# Side-chain changes in a minibinder against a TusA family sulfurtransferase

The target is a sulfurtransferase TusA family protein from Actinomycetes.

Target sequence: MTSNDDGSLLVDGGDLGCARLLVLLRNVARGLHDGAVVHLLTTDPVAPIDLPAWCRMTGHSYLGPVARHDRPCYGIAVSARATPTRSDSVWRVASTSPADEEGVAS

Starting binder sequence: SKSLLEIAKEVLSGISKLAKKKRASKDKIEDILFFGKHEILEKYSLSEKEIRIVDDEFKKVYEKLIKEINN

In silico complex, binder last:
Amino acid sequence: MTSNDDGSLLVDGGDLGCARLLVLLRNVARGLHDGAVVHLLTTDPVAPIDLPAWCRMTGHSYLGPVARHDRPCYGIAVSARATPTRSDSVWRVASTSPADEEGVAS
Amino acid sequence: SKSLLEIAKEVLSGISKLAKKKRASKDKIEDILFFGKHEILEKYSLSEKEIRIVDDEFKKVYEKLIKEINN
Repeated sequence: MTSNDDGSLLVDGGDLGCARLLVLLRNVARGLHDGAVVHLLTTDPVAPIDLPAWCRMTGHSYLGPVARHDRPCYGIAVSARATPTRSDSVWRVASTSPADEEGVAS
Repeated sequence: SKSLLEIAKEVLSGISKLAKKKRASKDKIEDILFFGKHEILEKYSLSEKEIRIVDDEFKKVYEKLIKEINN
């Protein structure tokens, strides 16, 4: 993964699919500020289905395909208001249940 | 053990039935496909190439469902 000159982040998802691709995206997004743009390279044939759904679930913004001549690429704008995903399941949002946080030292 | 195509068809059958029953929008079809696919794929230890075969079938069904919804 590399940074573009315009401040967007180019992330090479390679042949990753399923939850592995989303784990990569989540980890990258956690290191970025609100409004940062990720350009995700991936050969996953359902990325244009998965990415909008994942963004709707989390609160990030799916920007759609990014024009490139070499590989499929999709844009995501990171939202600081996004709900984190579960550590054990990137396709589900984390529940910050009050019961989980009540009476627990942090 | 089930073949990759059988796994995809099981999930696709559920998605198709739900989408038709609910008269689902494009966004809803995407959500149902996303959750159904990832739940099934998480159950099985598939290689990257095997996952791609499953995903190709999901994309074909997604495109068909979108066309049917728009009609």

All structures, and all judgments that a change strengthens, weakens or maintains binding, are computed rather than measured.

## Contacts around target Pro45, Trp54 and Arg56

The first design makes the change K59M in binder helix 3, where Lys59 rests against target Pro45. Against the starting sequence, which serves as the incumbent until something beats it, the variant ties on predicted affinity. Met59 lies against target Val46 and Ile49 instead, apparently an even exchange of contacts, and the change is not kept.

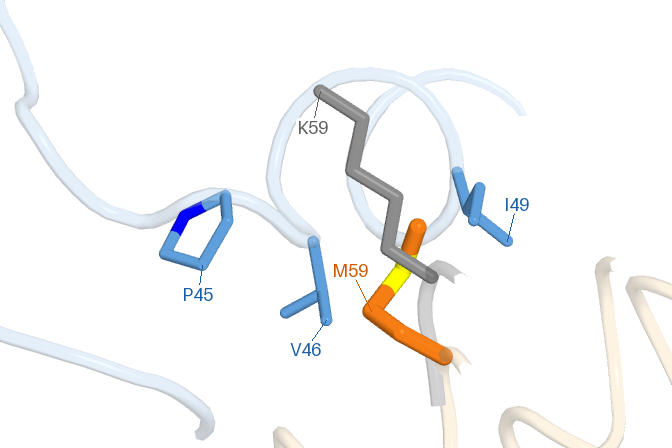
K59M beside target Pro45, Val46 and Ile49, with the old side chain gray, the new one orange and target residues blue. In every panel, a dashed line is a polar contact in that particular model; the text counts only contacts that most of the models share.

F34N replaces a helix 2 ring that sits among target Leu22, Asp50, Ala53, Trp54 and Trp91. In silico, affinity declines sharply relative to the incumbent. The complex cannot be modelled reliably, but a small, polar amide is probably a poor substitute for phenylalanine in this largely hydrophobic pocket.

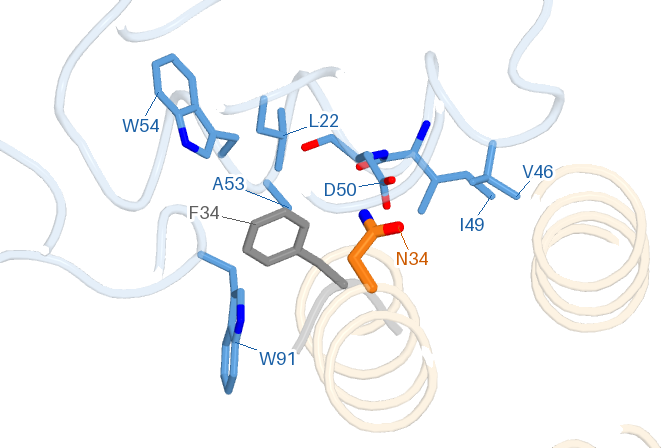
F34N laid onto the earlier design's pose, among target Leu22, Asp50, Ala53, Trp54 and Trp91.

D27T alters an aspartate that engages target Arg56 through packing, a salt bridge and a backbone hydrogen bond. Placed in the incumbent, it seems inconsequential for predicted binding. Thr27 keeps the packing and the hydrogen bond, which suggests that this particular salt bridge is dispensable. The incumbent retains Asp27.

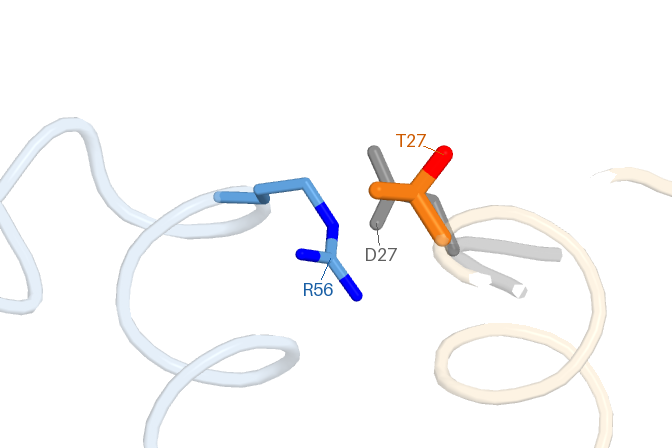
D27T next to target Arg56.

D56V changes a helix 3 aspartate that only grazes target Pro45. Against the incumbent, this design wins on predicted affinity, and D56V is carried forward. Val56 has no persistent contact with the target, so contacts do not explain the gain. Removing a negative charge in the neighborhood of target Asp44 is one possible cause.

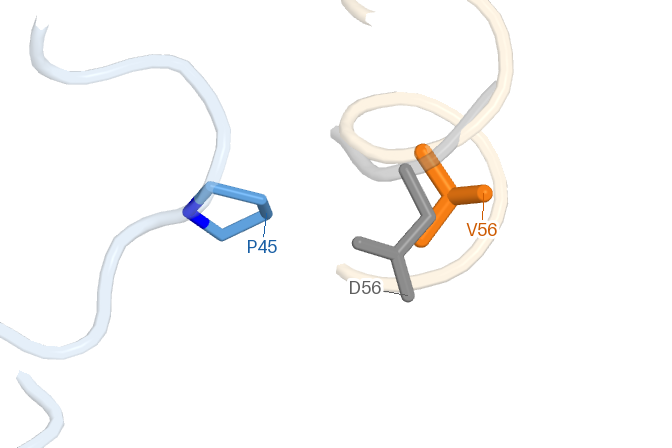
D56V near target Pro45.

## The surfaces at target Ile49, Pro52 and Trp91

Y62I swaps a helix 3 tyrosine, which leans on target Ile49, for a smaller, branched side chain. Computed affinity declines relative to the incumbent. Ile62 still meets Ile49, binder Phe58 joins it, and binder Glu39 gains a salt bridge to target Arg92, but binder Glu30 leaves target Pro52. The broad ring may support a fit that isoleucine cannot reproduce.

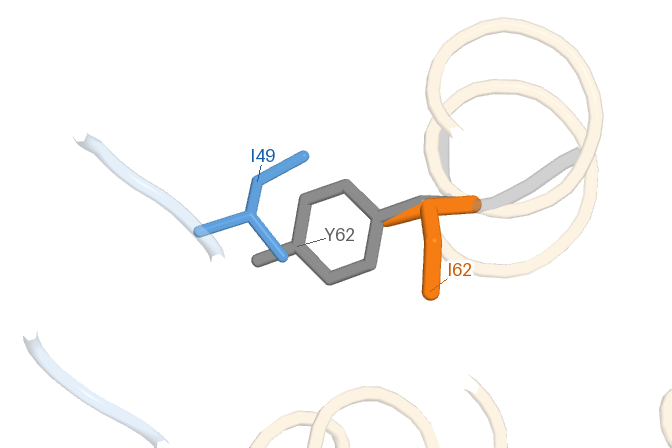
Y62I at target Ile49, with the old binder laid onto the new pose.

E30V removes a helix 2 glutamate that touches target Pro52 and forms a salt bridge with target Arg56. The change appears unfavorable to modelled binding. Val30 contacts target Ile49, Pro52 and Ala53, yet the added hydrophobic packing does not seem to repay the lost charge pair.

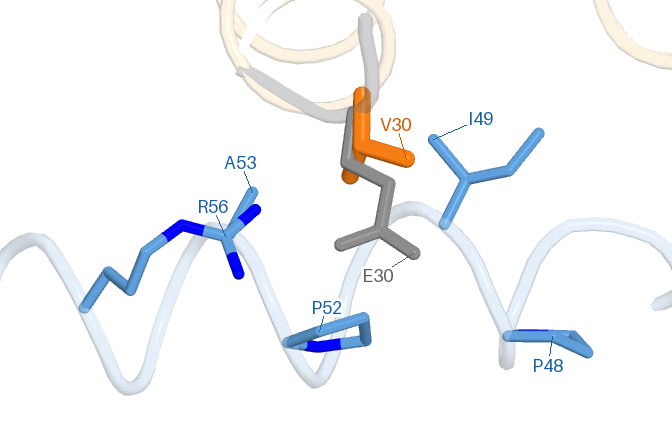
E30V among target Ile49, Pro52, Ala53 and Arg56.

E39Y puts an aromatic ring where binder Glu39 lies against target Trp91. The design ties with the incumbent on predicted affinity and is set aside. Tyr39 settles on no target residue, so the original contact probably contributes little.

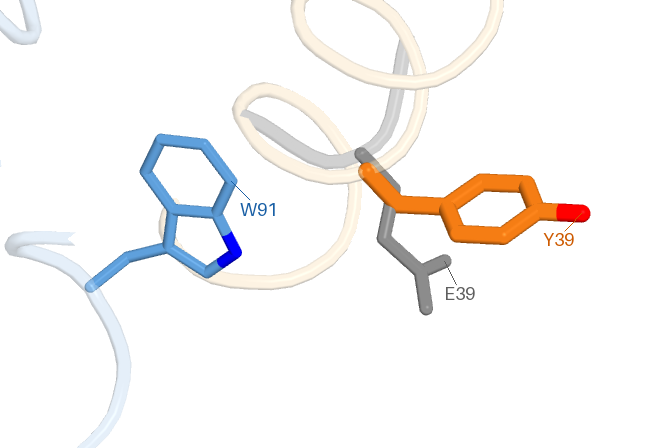
E39Y near target Trp91.

E30D keeps the negative charge but shortens the side chain that reaches target Pro52 and Arg56. In silico, affinity falls far below the incumbent's. No dependable pose emerges. Charge alone is evidently insufficient: the extra methylene of glutamate may be needed to reach the arginine, and aspartate is also less suited to a helix.

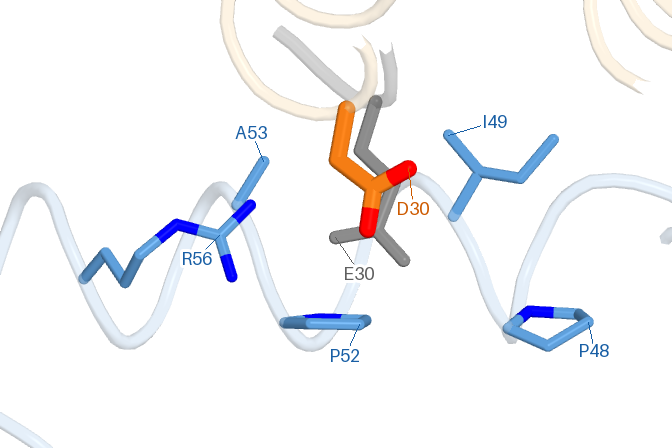
E30D with target Ile49, Pro52, Ala53 and Arg56.

E42W replaces a helix 2 glutamate that, in the incumbent, touches target Trp91 and pairs with target Arg92. It seems to hurt predicted binding. Trp42 keeps the Trp91 contact and hydrogen bonds to the backbone of target Asp88, while binder Glu39 takes over the salt bridge. Binder Glu30 loses target Pro52, so accommodating the bulky indole may cost more than the new contacts return.

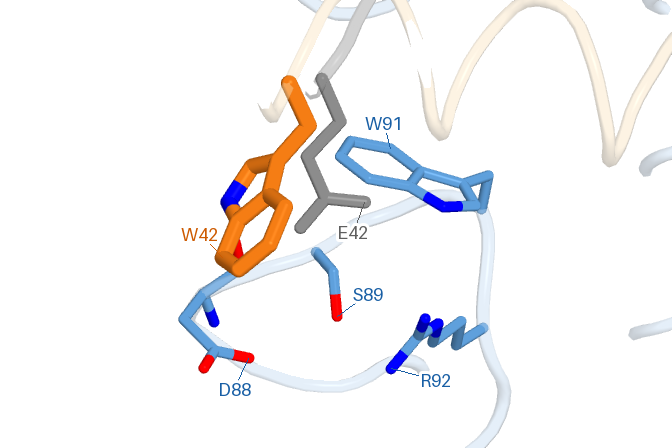
E42W beside target Asp88, Ser89, Trp91 and Arg92.

## Helix 3 along target Pro45 to Ile49

K59M is now made in the binder carrying Val56, where Lys59 again rests on target Pro45. Against the incumbent, the design wins on predicted affinity, and K59M joins D56V. Met59 stretches across target Val46, Pro48 and Ile49, a nonpolar patch plausibly more comfortable for an uncharged residue than for lysine. The same change tied earlier, so its value appears to depend on the surrounding sequence.

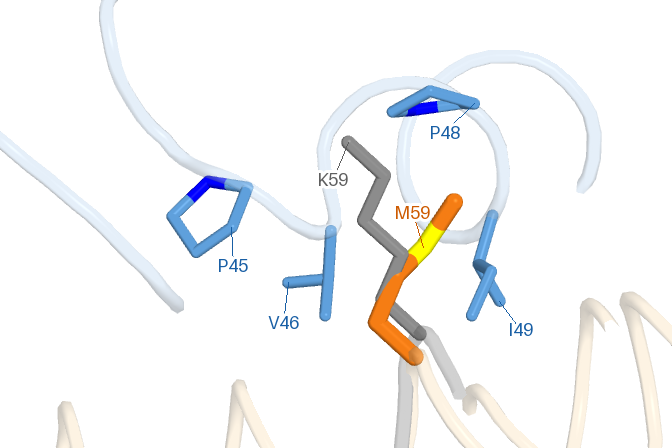
K59M with target Pro45, Val46, Pro48 and Ile49.

Y62I is tested in this new background, with binder Tyr62 still against target Ile49. Computed affinity drops steeply relative to the incumbent. Ile62 preserves that contact, but helix 2 rearranges its own: binder Leu33 loses target Ile49, binder Glu39 loses target Trp91, and binder Glu30 shifts from target Pro52 to Ile49. Both tests suggest that the tyrosine helps seat the neighboring helix.

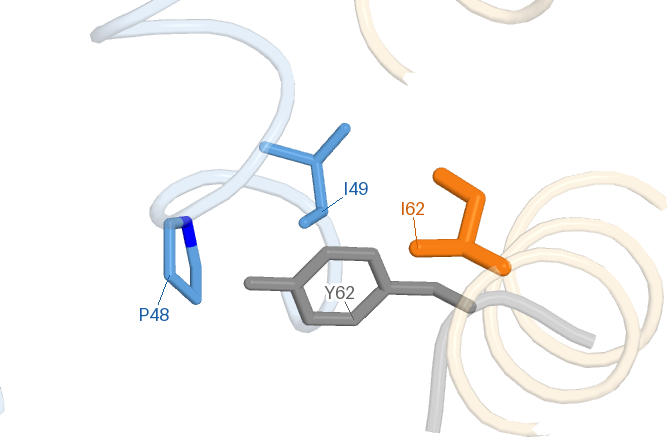
Y62I beside target Pro48 and Ile49.

M59S trims the methionine that spans target Val46, Pro48 and Ile49 to a small polar residue. In the incumbent, this seems to matter little for predicted binding, and Met59 stays. Ser59 touches only target Pro45. Because serine does about as well without covering the patch, the earlier gain may owe more to removing lysine than to methionine's packing.

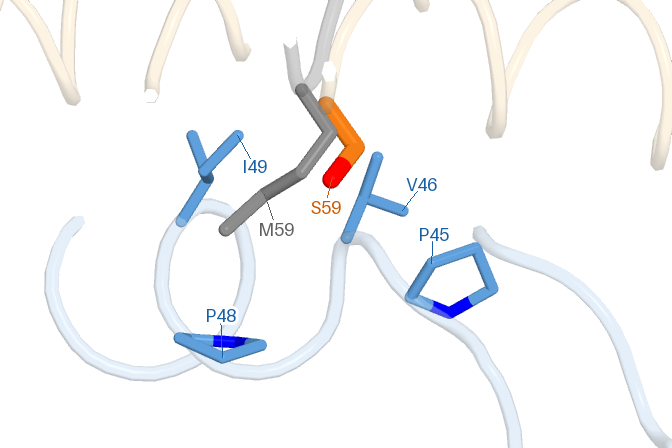
M59S with target Pro45, Val46, Pro48 and Ile49.

## The binding face of helix 2

H38Y enlarges a histidine whose contact in the incumbent is target Trp91. The variant ties on modelled affinity and is not adopted. Tyr38 nestles against target Cys18, Ala19, Leu22 and Trp91, with hydrogen bonds to target Asp50 and the backbone of Cys18 and Ala19. The cost of stripping water from these polar groups may cancel the benefit of a richer network.

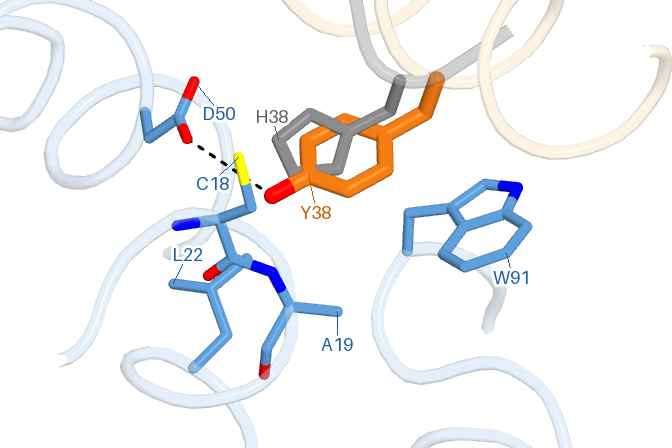
H38Y among target Cys18, Ala19, Leu22, Asp50 and Trp91.

D27Y places a large ring at the aspartate that holds target Arg56 by charge, packing and a backbone hydrogen bond. In silico, affinity declines greatly relative to the incumbent. Tyr27 makes no lasting target contact, and binder Leu33 and Leu41 part from target Ile49 and Cys18, respectively. Since threonine is tolerated here, bulk and the lost backbone bond are likelier causes than the missing charge.

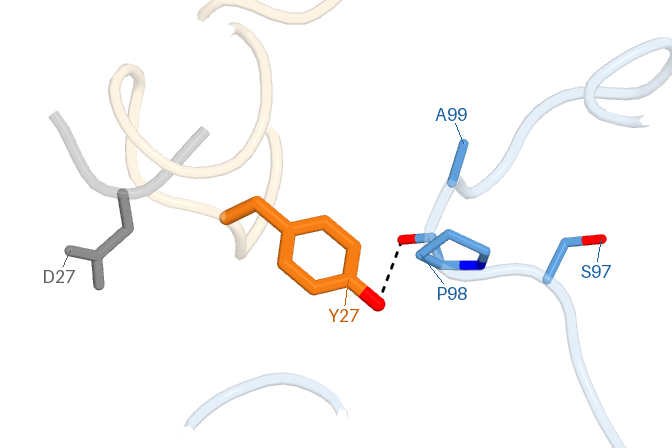
D27Y with target Ser97, Pro98 and Ala99, the old binder laid onto the new pose.

L33F exchanges a leucine lying on target Ile49 for a larger aromatic residue. The change looks unfavorable to predicted binding. Phe33 still touches Ile49, and binder Arg52 and Asp55 gain contacts with target Thr43 and Pro45, so the contacts offer no clear explanation. The rigid ring may simply fit this space less well.

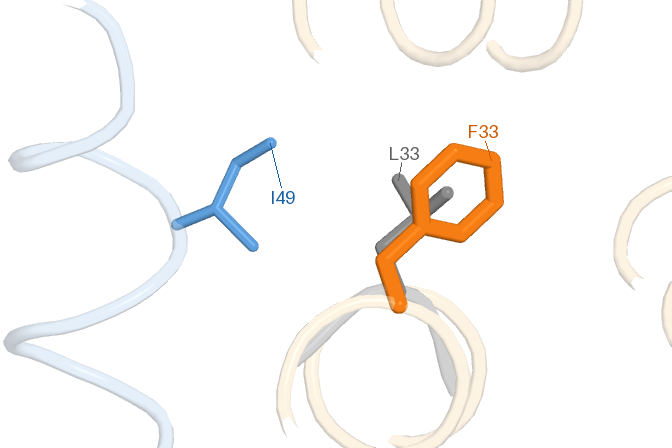
L33F at target Ile49.

E30Y substitutes tyrosine for the glutamate that bridges to target Arg56 and rests on target Pro52. Against the incumbent, the design loses heavily on predicted affinity. It yields no trustworthy bound arrangement. Tyrosine cannot form the salt bridge and may also crowd the site, consistent with a need for both glutamate's charge and its shape.

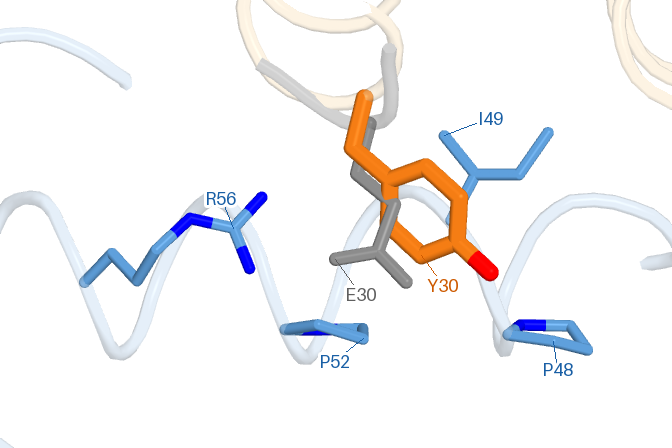
E30Y with target Pro48, Ile49, Pro52 and Arg56.

## The target loop at Asp44

D55K reverses the charge of a helix 3 aspartate that touches target Val46 and lies close to target Asp44. Computed affinity improves over the incumbent, and the change is kept. Lys55 forms a salt bridge with Asp44 and lies along target Pro45 and Val46. The likely reason is that a repulsion becomes an attraction, while lysine's long hydrocarbon stem suits the adjacent nonpolar residues.

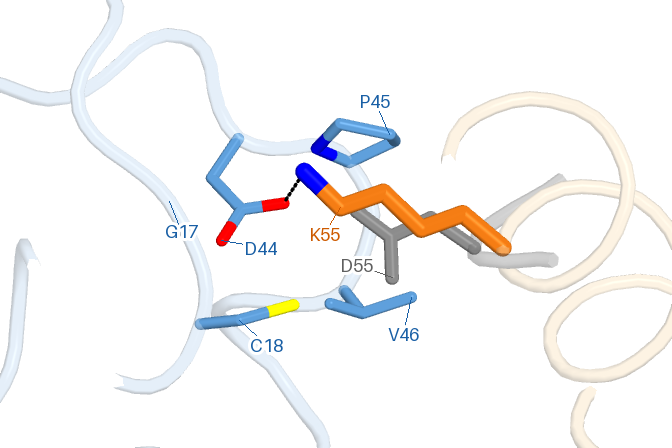
D55K among target Gly17, Cys18, Asp44, Pro45 and Val46.

## The interface as a whole

The best design overall carries D55K, D56V and K59M. Its predicted binding is far better than that of the starting binder, and its interface is modelled with confidence.

Final binder sequence: SKSLLEIAKEVLSGISKLAKKKRASKDKIEDILFFGKHEILEKYSLSEKEIRIVKVEFMKVYEKLIKEINN

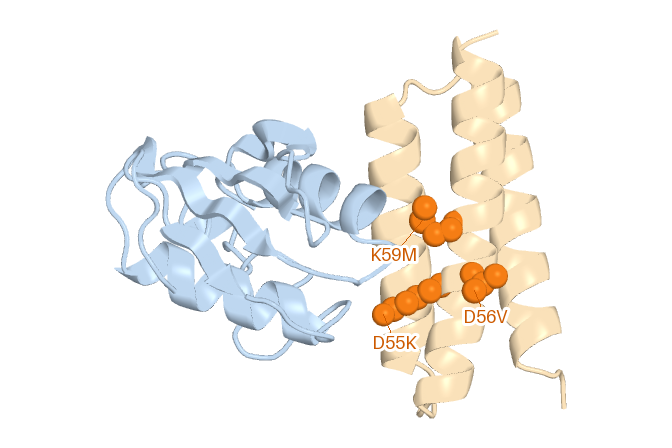
The whole final complex, with the target pale blue, the binder pale orange and the side chains that differ from the start as orange spheres.

On binder helix 2, the predictions favor phenylalanine at position 34, filling the pocket lined by target Leu22, Ala53, Trp54 and Trp91, and glutamate at position 30, reaching target Arg56. Around target Ile49, they prefer binder Leu33 to phenylalanine and binder Tyr62 to isoleucine. Binder position 27 does well with a compact residue, aspartate or threonine, that preserves the backbone hydrogen bond to target Arg56.

On helix 3, they favor lysine at position 55 opposite target Asp44 and valine over aspartate at position 56. With that valine present, an uncharged residue suits position 59, where methionine and serine perform about equally.

The predictions argue against making binder position 34 small and polar, shortening or neutralizing Glu30, and placing an acid at position 55. They also give no support to adding large aromatic rings along helix 2: those tried bring no gain at positions 38 and 39, and weaken expected binding at positions 27, 30, 33 and 42.